Antibody edits against a PemK/MazF family toxin

The target is an archaeal PemK/MazF family toxin from a type II toxin-antitoxin system.

Target sequence (its residues carry no chain label below): MKINYKPNGGGPAKRNPPKQWEVWLADAPFGAEGKKRCPVLVGKRGGMSYAVYEIIPSSLRGGQDVVITDLLRCGLEKPSAVRVRSSASIEMNAFVQKMGDLDQADISKCISAMR

Starting antibody Fv (heavy chain HC and light chain LC, each numbered sequentially): VH: EVQLVESGGGLVQPGGSLRLSCAASGFKIRFYNINWVRQAPGKGLEWVGEIGPVSQRGTTHYAESVKGRFTISRDDSKNSLYLQMNSLKTEDTAVYYCARLMLSYSWSGDESYLKDPWGQGTTVTVSS VL: DIVMTQTPLSLSVTPGQPASISCKSSQSVQPTSTGTVLNWVLQKPGQSPQRLIYEVSNRDSGVPDRFSGSGSGTDFTLKISRVEAEDVGVYYCMQGYDGYTFGQGTKLEIK

All structures and binding changes here are computed predictions, not laboratory measurements.

Trial 1. Is HC Tyr32→Phe worth synthesizing for tighter binding? Result: No, it is predicted to bind worse than the start. In CDR-H1, the tyrosine rests against target Glu77 and hydrogen-bonds to it. Phenylalanine keeps the ring but lacks the hydroxyl, which suggests that this bond matters, although the variant cannot be placed reliably on the target.

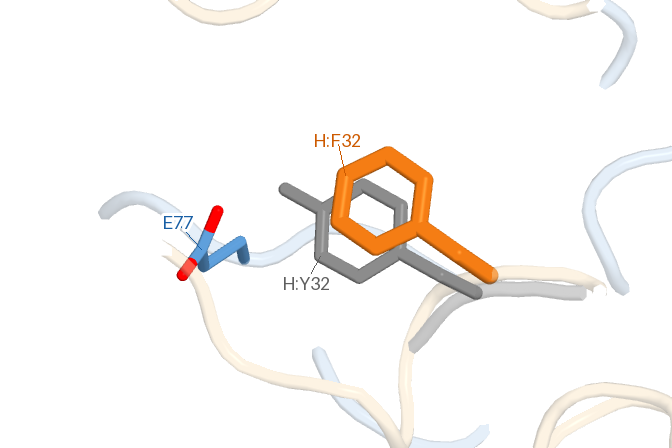
HC Tyr32→Phe beside target Glu77, with the old side chain gray, the new one orange and the target blue. The close-ups each come from a single predicted structure, whose polar contacts are dashed; some don't hold up in repeat predictions, and the text doesn't count them.

Trial 2. Does HC Tyr105→His tend to improve or spoil binding? Result: It is predicted to spoil it badly. This CDR-H3 tyrosine lies against target Leu25, Arg37, Pro39 and Met99. The variant's binding mode is uncertain, but the smaller, more polar histidine probably suits that largely nonpolar patch less well.

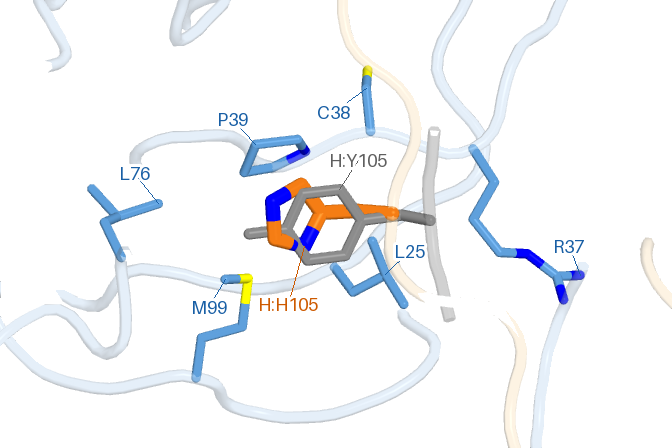
HC Tyr105→His among target Leu25, Arg37, Pro39 and Met99.

Trial 3. Is LC Ser33→Asp a stronger or weaker binder than the running best? Result: A weaker one, by prediction. The CDR-L1 serine touches target Met92. A charge may be unwelcome beside that nonpolar side chain, though there is no dependable structure of the variant to confirm this.

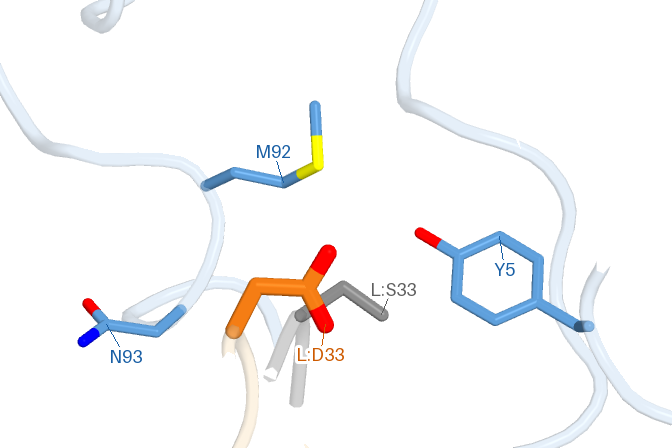
LC Ser33→Asp, laid onto the earlier design's pose, near target Tyr5, Met92 and Asn93.

Trial 4. Would LC Gly99→Leu be worth making? Result: No, it is expected to bind worse. The CDR-L3 glycine forms a backbone-to-backbone hydrogen bond with target Gly10. Leucine may crowd this close approach or restrict the loop's shape, but its placement is unresolved.

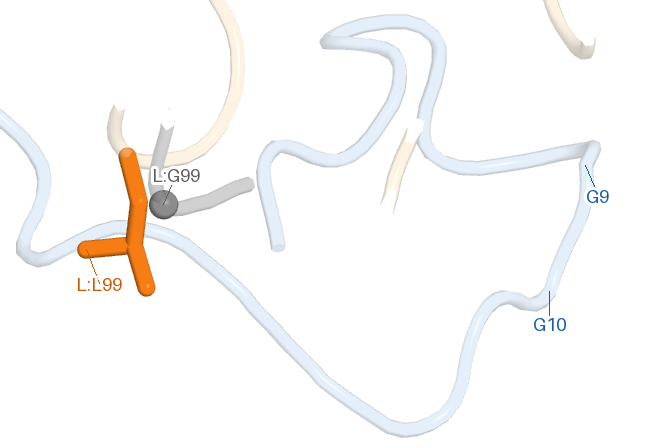
LC Gly99→Leu beside target Gly9 and Gly10.

Trial 5. Does HC Ser108→Gly help or harm binding? Result: It is predicted to help, and the variant becomes the running best. The CDR-H3 serine only grazes target Pro57, and glycine grazes Pro57 and Leu60. The binder shifts, however: LC Ser33 leaves Met92 for Asn93, hydrogen-bonding to its backbone, and LC Thr34 meets Asp27. Glycine's flexibility may let the whole antibody settle differently.

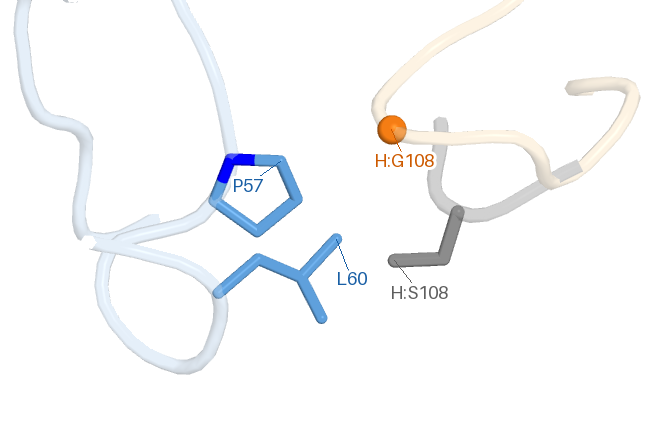
HC Ser108→Gly near target Pro57 and Leu60.

Trial 6. Which better describes LC Pro31→Asp, stronger or weaker? Result: Neither; predicted binding is about the same, so the edit is not kept. In the running best, this CDR-L1 proline has no consistent partner. Aspartate forms a salt bridge with target Lys6, and as the binder moves, the backbone of LC Thr34 bonds to Arg37 while LC Ser33 loses its bond to Asn93. These changes may cancel out.

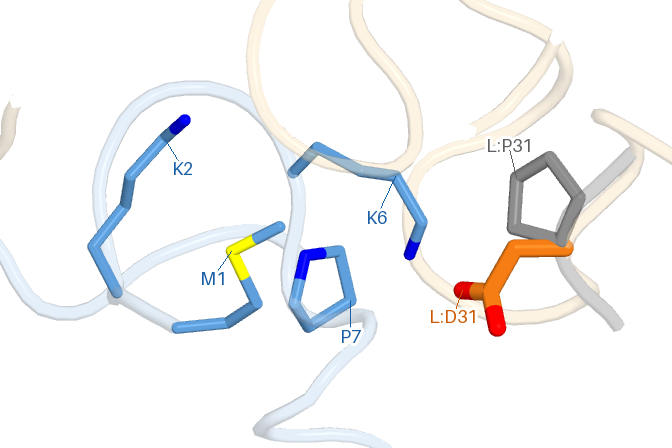
LC Pro31→Asp near target Met1, Lys2, Lys6 and Pro7.

Trial 7. Is HC Tyr105→Val a candidate for synthesis? Result: No, its predicted binding is far worse. The tyrosine still covers target Leu25, Arg37 and Pro39, while the variant has no trustworthy placement. Valine is nonpolar but short, so together with histidine it suggests that this patch needs a large ring.

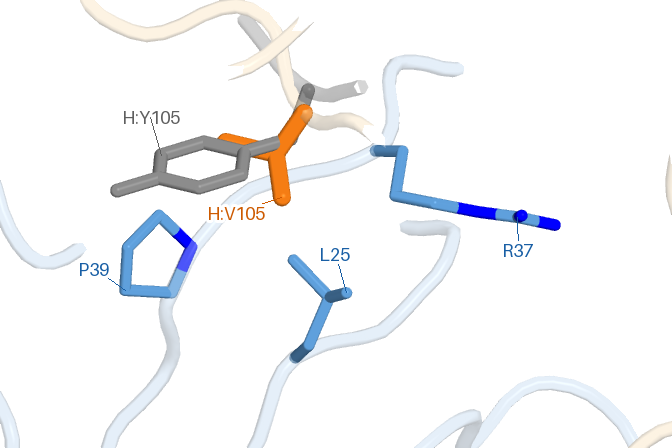
HC Tyr105→Val among target Leu25, Arg37 and Pro39.

Trial 8. Does HC Phe31→Tyr improve or spoil binding? Result: It seems to do neither in the prediction, and phenylalanine stays. Both rings lie against target Leu72, Gly75, Leu76 and Glu77. The added hydroxyl gains no partner, and elsewhere LC Thr34 loses touch with Asp27.

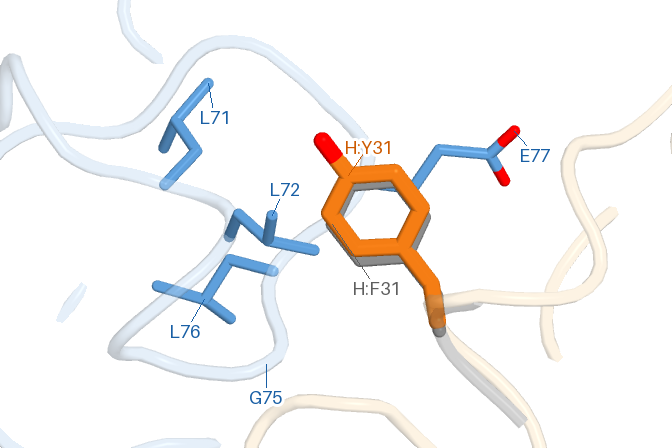
HC Phe31→Tyr beside target Leu72, Gly75, Leu76 and Glu77.

Trial 9. Does HC Ser55→Gln make a stronger binder or a weaker one? Result: A much weaker one, as modelled. This CDR-H2 serine hydrogen-bonds to the backbone of target Met99. Glutamine can also form hydrogen bonds but is probably too long for the gap; the variant's own contacts are too uncertain to read.

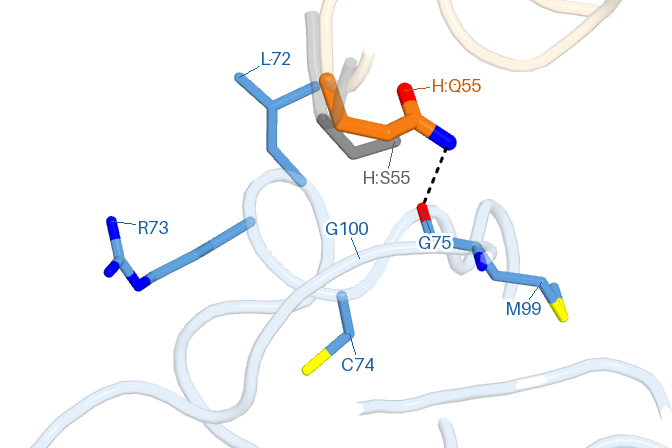
HC Ser55→Gln near target Arg73, Cys74, Met99 and Gly100.

Trial 10. Is HC Tyr32→Val worth making for a tighter grip? Result: No, predicted binding is worse. Valine gives up the tyrosine's hydrogen bond and packing with target Glu77. The binder moves, and although LC Ser33 trades Asn93 for Met92, HC Lys28 loses its backbone bond to Glu77 and HC Arg30 leaves Leu72. LC Glu55 also comes near Asp27, a potentially repulsive pairing.

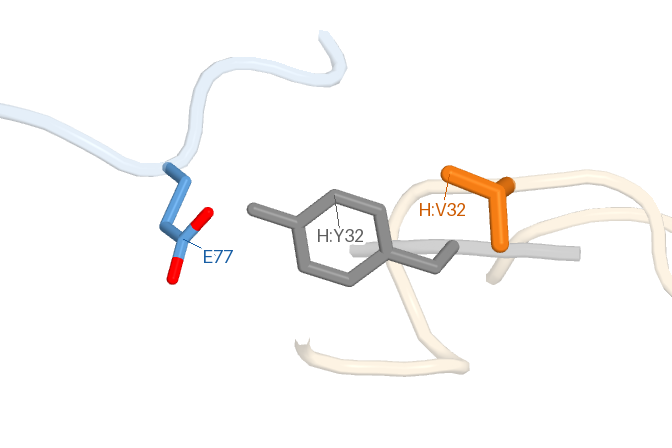
HC Tyr32→Val beside target Glu77.

Trial 11. Is LC Pro31→Leu likely to improve binding or spoil it? Result: It is predicted to improve it, and joins HC Gly108 in the running best. Where proline had no lasting contact, leucine reaches target Val96. In the shifted complex, LC Thr34 exchanges its packing against Asp27 and Val96 for a hydrogen bond to Asp27, and LC Ser33 loses its bond to Asn93. The nonpolar pairing may offer more than aspartate's salt bridge did.

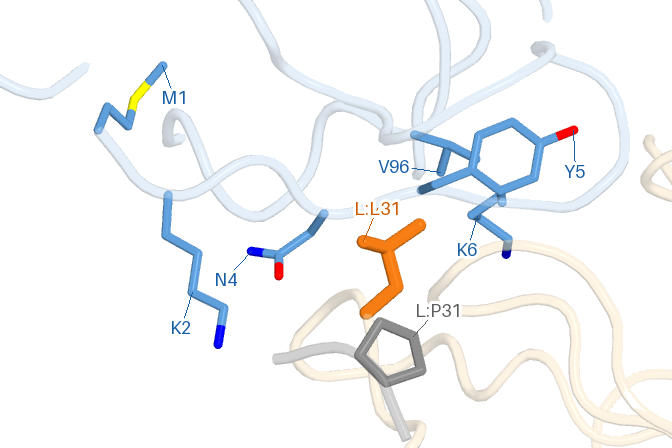
LC Pro31→Leu near target Tyr5, Lys6 and Val96.

Trial 12. Is LC Gly35→Val stronger or weaker than the running best? Result: Stronger, by prediction, so it is carried forward too. The CDR-L1 glycine skims target Arg37, and valine makes only light contact with Asp27, Arg37 and Val96. The benefit may be indirect: the binder resettles, with the backbone of HC Ser104 now hydrogen-bonding to Arg37, and HC Trp107 to the backbone of Ile55.

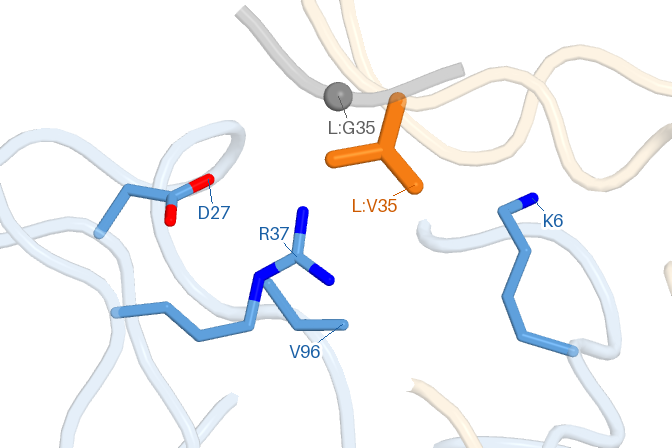
LC Gly35→Val near target Lys6, Asp27, Arg37 and Val96.

Trial 13. Does HC Phe27→Lys merit synthesis? Result: No, it is expected to bind far worse. Phenylalanine only brushes target Glu77, whereas lysine forms a salt bridge with it. HC Tyr113 switches from Lys78 to Glu77, and HC Trp107 and HC Asp110 close against Lys78, but HC Tyr32 loses its packing with Glu77 and HC Tyr105 with Pro39. These mixed changes do not clearly explain so large a drop; perhaps the phenylalanine supports the shape of CDR-H1.

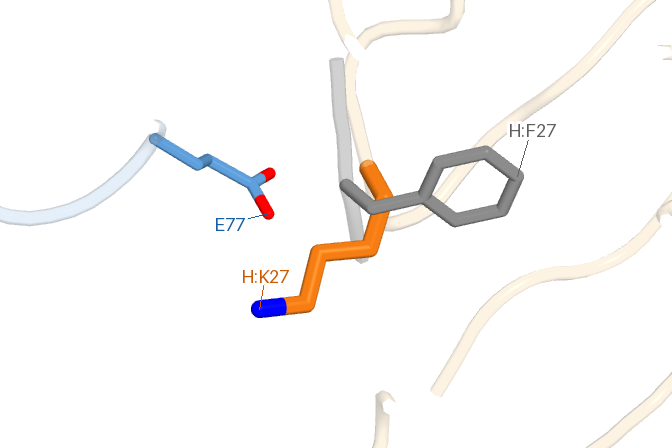
HC Phe27→Lys beside target Glu77.

Trial 14. Does HC Tyr113→Asp help or hurt binding? Result: It is predicted to hurt greatly. The CDR-H3 tyrosine leans on target Lys78. Aspartate, despite its complementary charge, finds no stable partner, and HC Asp110 loses its own salt bridge to Lys78. HC Ser106 gains a backbone bond with Arg37, but the HC Trp107 bond to Ile55 and the LC Leu31 contact with Val96 disappear. The ring may help hold this arrangement together.

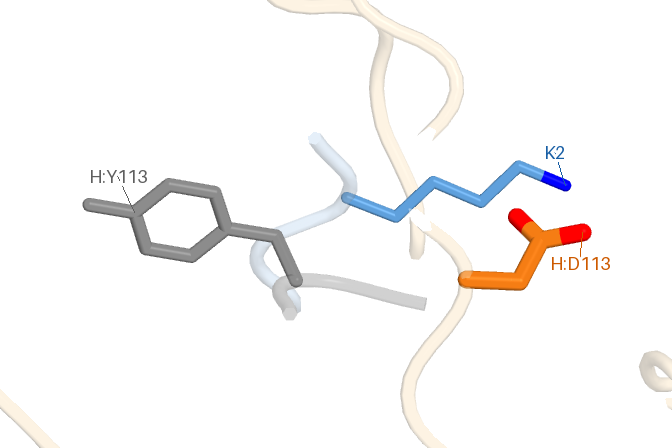
HC Tyr113→Asp, with the old binder laid onto the new pose, near target Lys2.

Trial 15. Would HC Tyr32→Gly bind more strongly or more weakly? Result: Far more weakly, as computed. Both the hydrogen bond and the packing with target Glu77 vanish, the binder shifts, and HC Tyr113 comes away from Lys78. Alongside phenylalanine and valine, this suggests that the position needs a hydroxyl held in place by a ring.

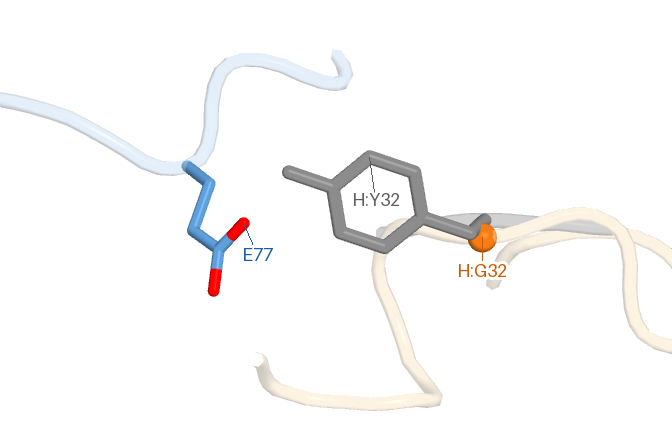
HC Tyr32→Gly beside target Glu77.

Trial 16. Is HC Phe31→Met worth synthesizing? Result: No, modelled binding is far worse. Methionine touches the same target residues, Leu72, Gly75, Leu76 and Glu77, though LC Leu31 loses Val96. The contacts hardly account for the size of the loss, but a rigid, flat ring may fit here better than a flexible chain.

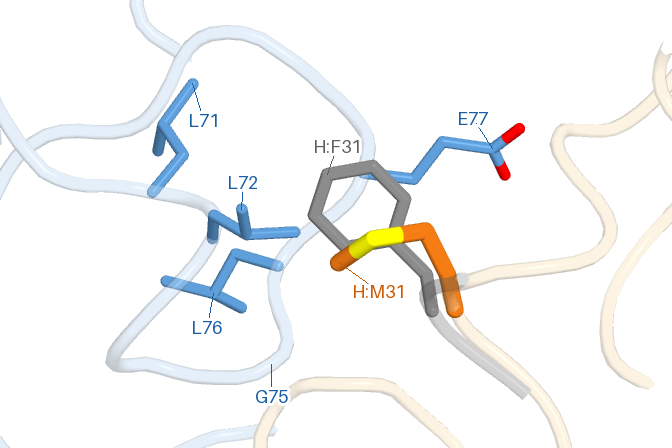
HC Phe31→Met beside target Leu72, Gly75, Leu76 and Glu77.

Trial 17. Does HC Ser104→Asp tend to improve or spoil binding? Result: It is predicted to spoil it severely. The serine bonds to target Arg37 through its backbone, while aspartate scarcely reaches that arginine. As the binder moves, HC Ser106 picks up a backbone bond with Arg37, but HC Trp107 loses its bond to Ile55 and LC Leu31 leaves Val96. The larger, charged side chain may disturb how CDR-H3 sits.

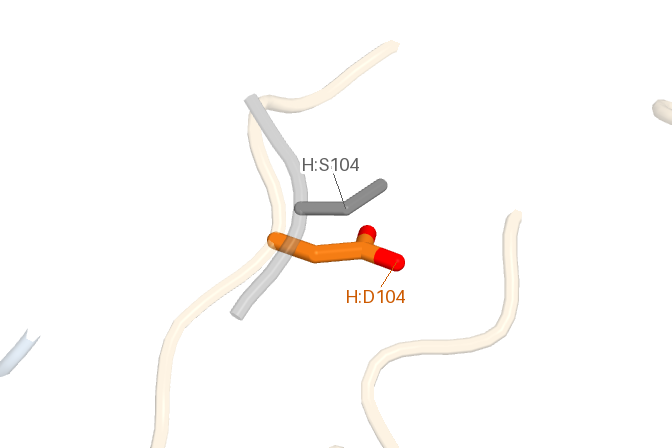
HC Ser104→Asp, with no target residue close enough to be drawn.

The overall best design carries HC Ser108→Gly + LC Pro31→Leu + LC Gly35→Val. It is predicted to bind far better than the start, with a confidently modelled interface.

Final sequence: VH: EVQLVESGGGLVQPGGSLRLSCAASGFKIRFYNINWVRQAPGKGLEWVGEIGPVSQRGTTHYAESVKGRFTISRDDSKNSLYLQMNSLKTEDTAVYYCARLMLSYSWGGDESYLKDPWGQGTTVTVSS VL: DIVMTQTPLSLSVTPGQPASISCKSSQSVQLTSTVTVLNWVLQKPGQSPQRLIYEVSNRDSGVPDRFSGSGSGTDFTLKISRVEAEDVGVYYCMQGYDGYTFGQGTKLEIK

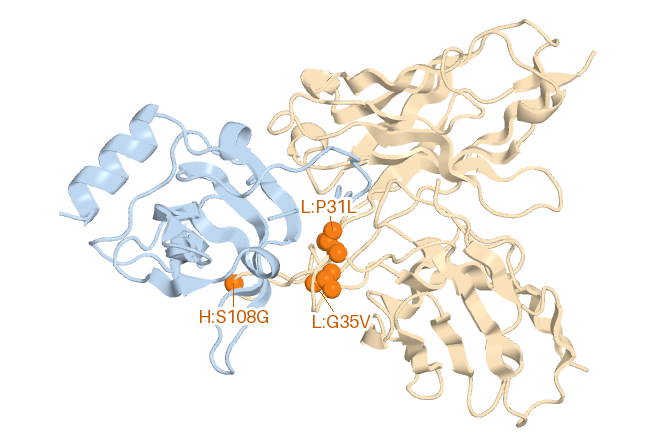
The whole final complex, with the target pale blue, the binder pale orange and the side chains that differ from the start as orange spheres.

So what does this target want from a binder? The predictions favor heavy-chain aromatic rings: phenylalanine or tyrosine at HC 31 against Leu72 and the Gly75 to Glu77 loop, HC Tyr32 bonding to Glu77, HC Tyr105 over Leu25, Arg37 and Pro39, and HC Tyr113 against Lys78. HC Trp107 spans Pro39, Ile55 to Pro57 and Ser80, while HC Asp110 and LC Glu55 form salt bridges with Lys78 and Arg37 respectively, though no trial edits these three.

Around the rings, the predictions favor small residues, namely serine at HC 55 and HC 104 and glycine at HC 108. In CDR-L1 they favor nonpolar LC Leu31 and LC Val35 near target Val96.

They argue against replacing the rings with smaller or flexible side chains, lengthening HC Ser55, or adding bulk at LC Gly99. They also give no support to adding a charge just because an opposite one lies nearby: every edit to aspartate or lysine leaves predicted binding unchanged or worse, even when a new salt bridge forms.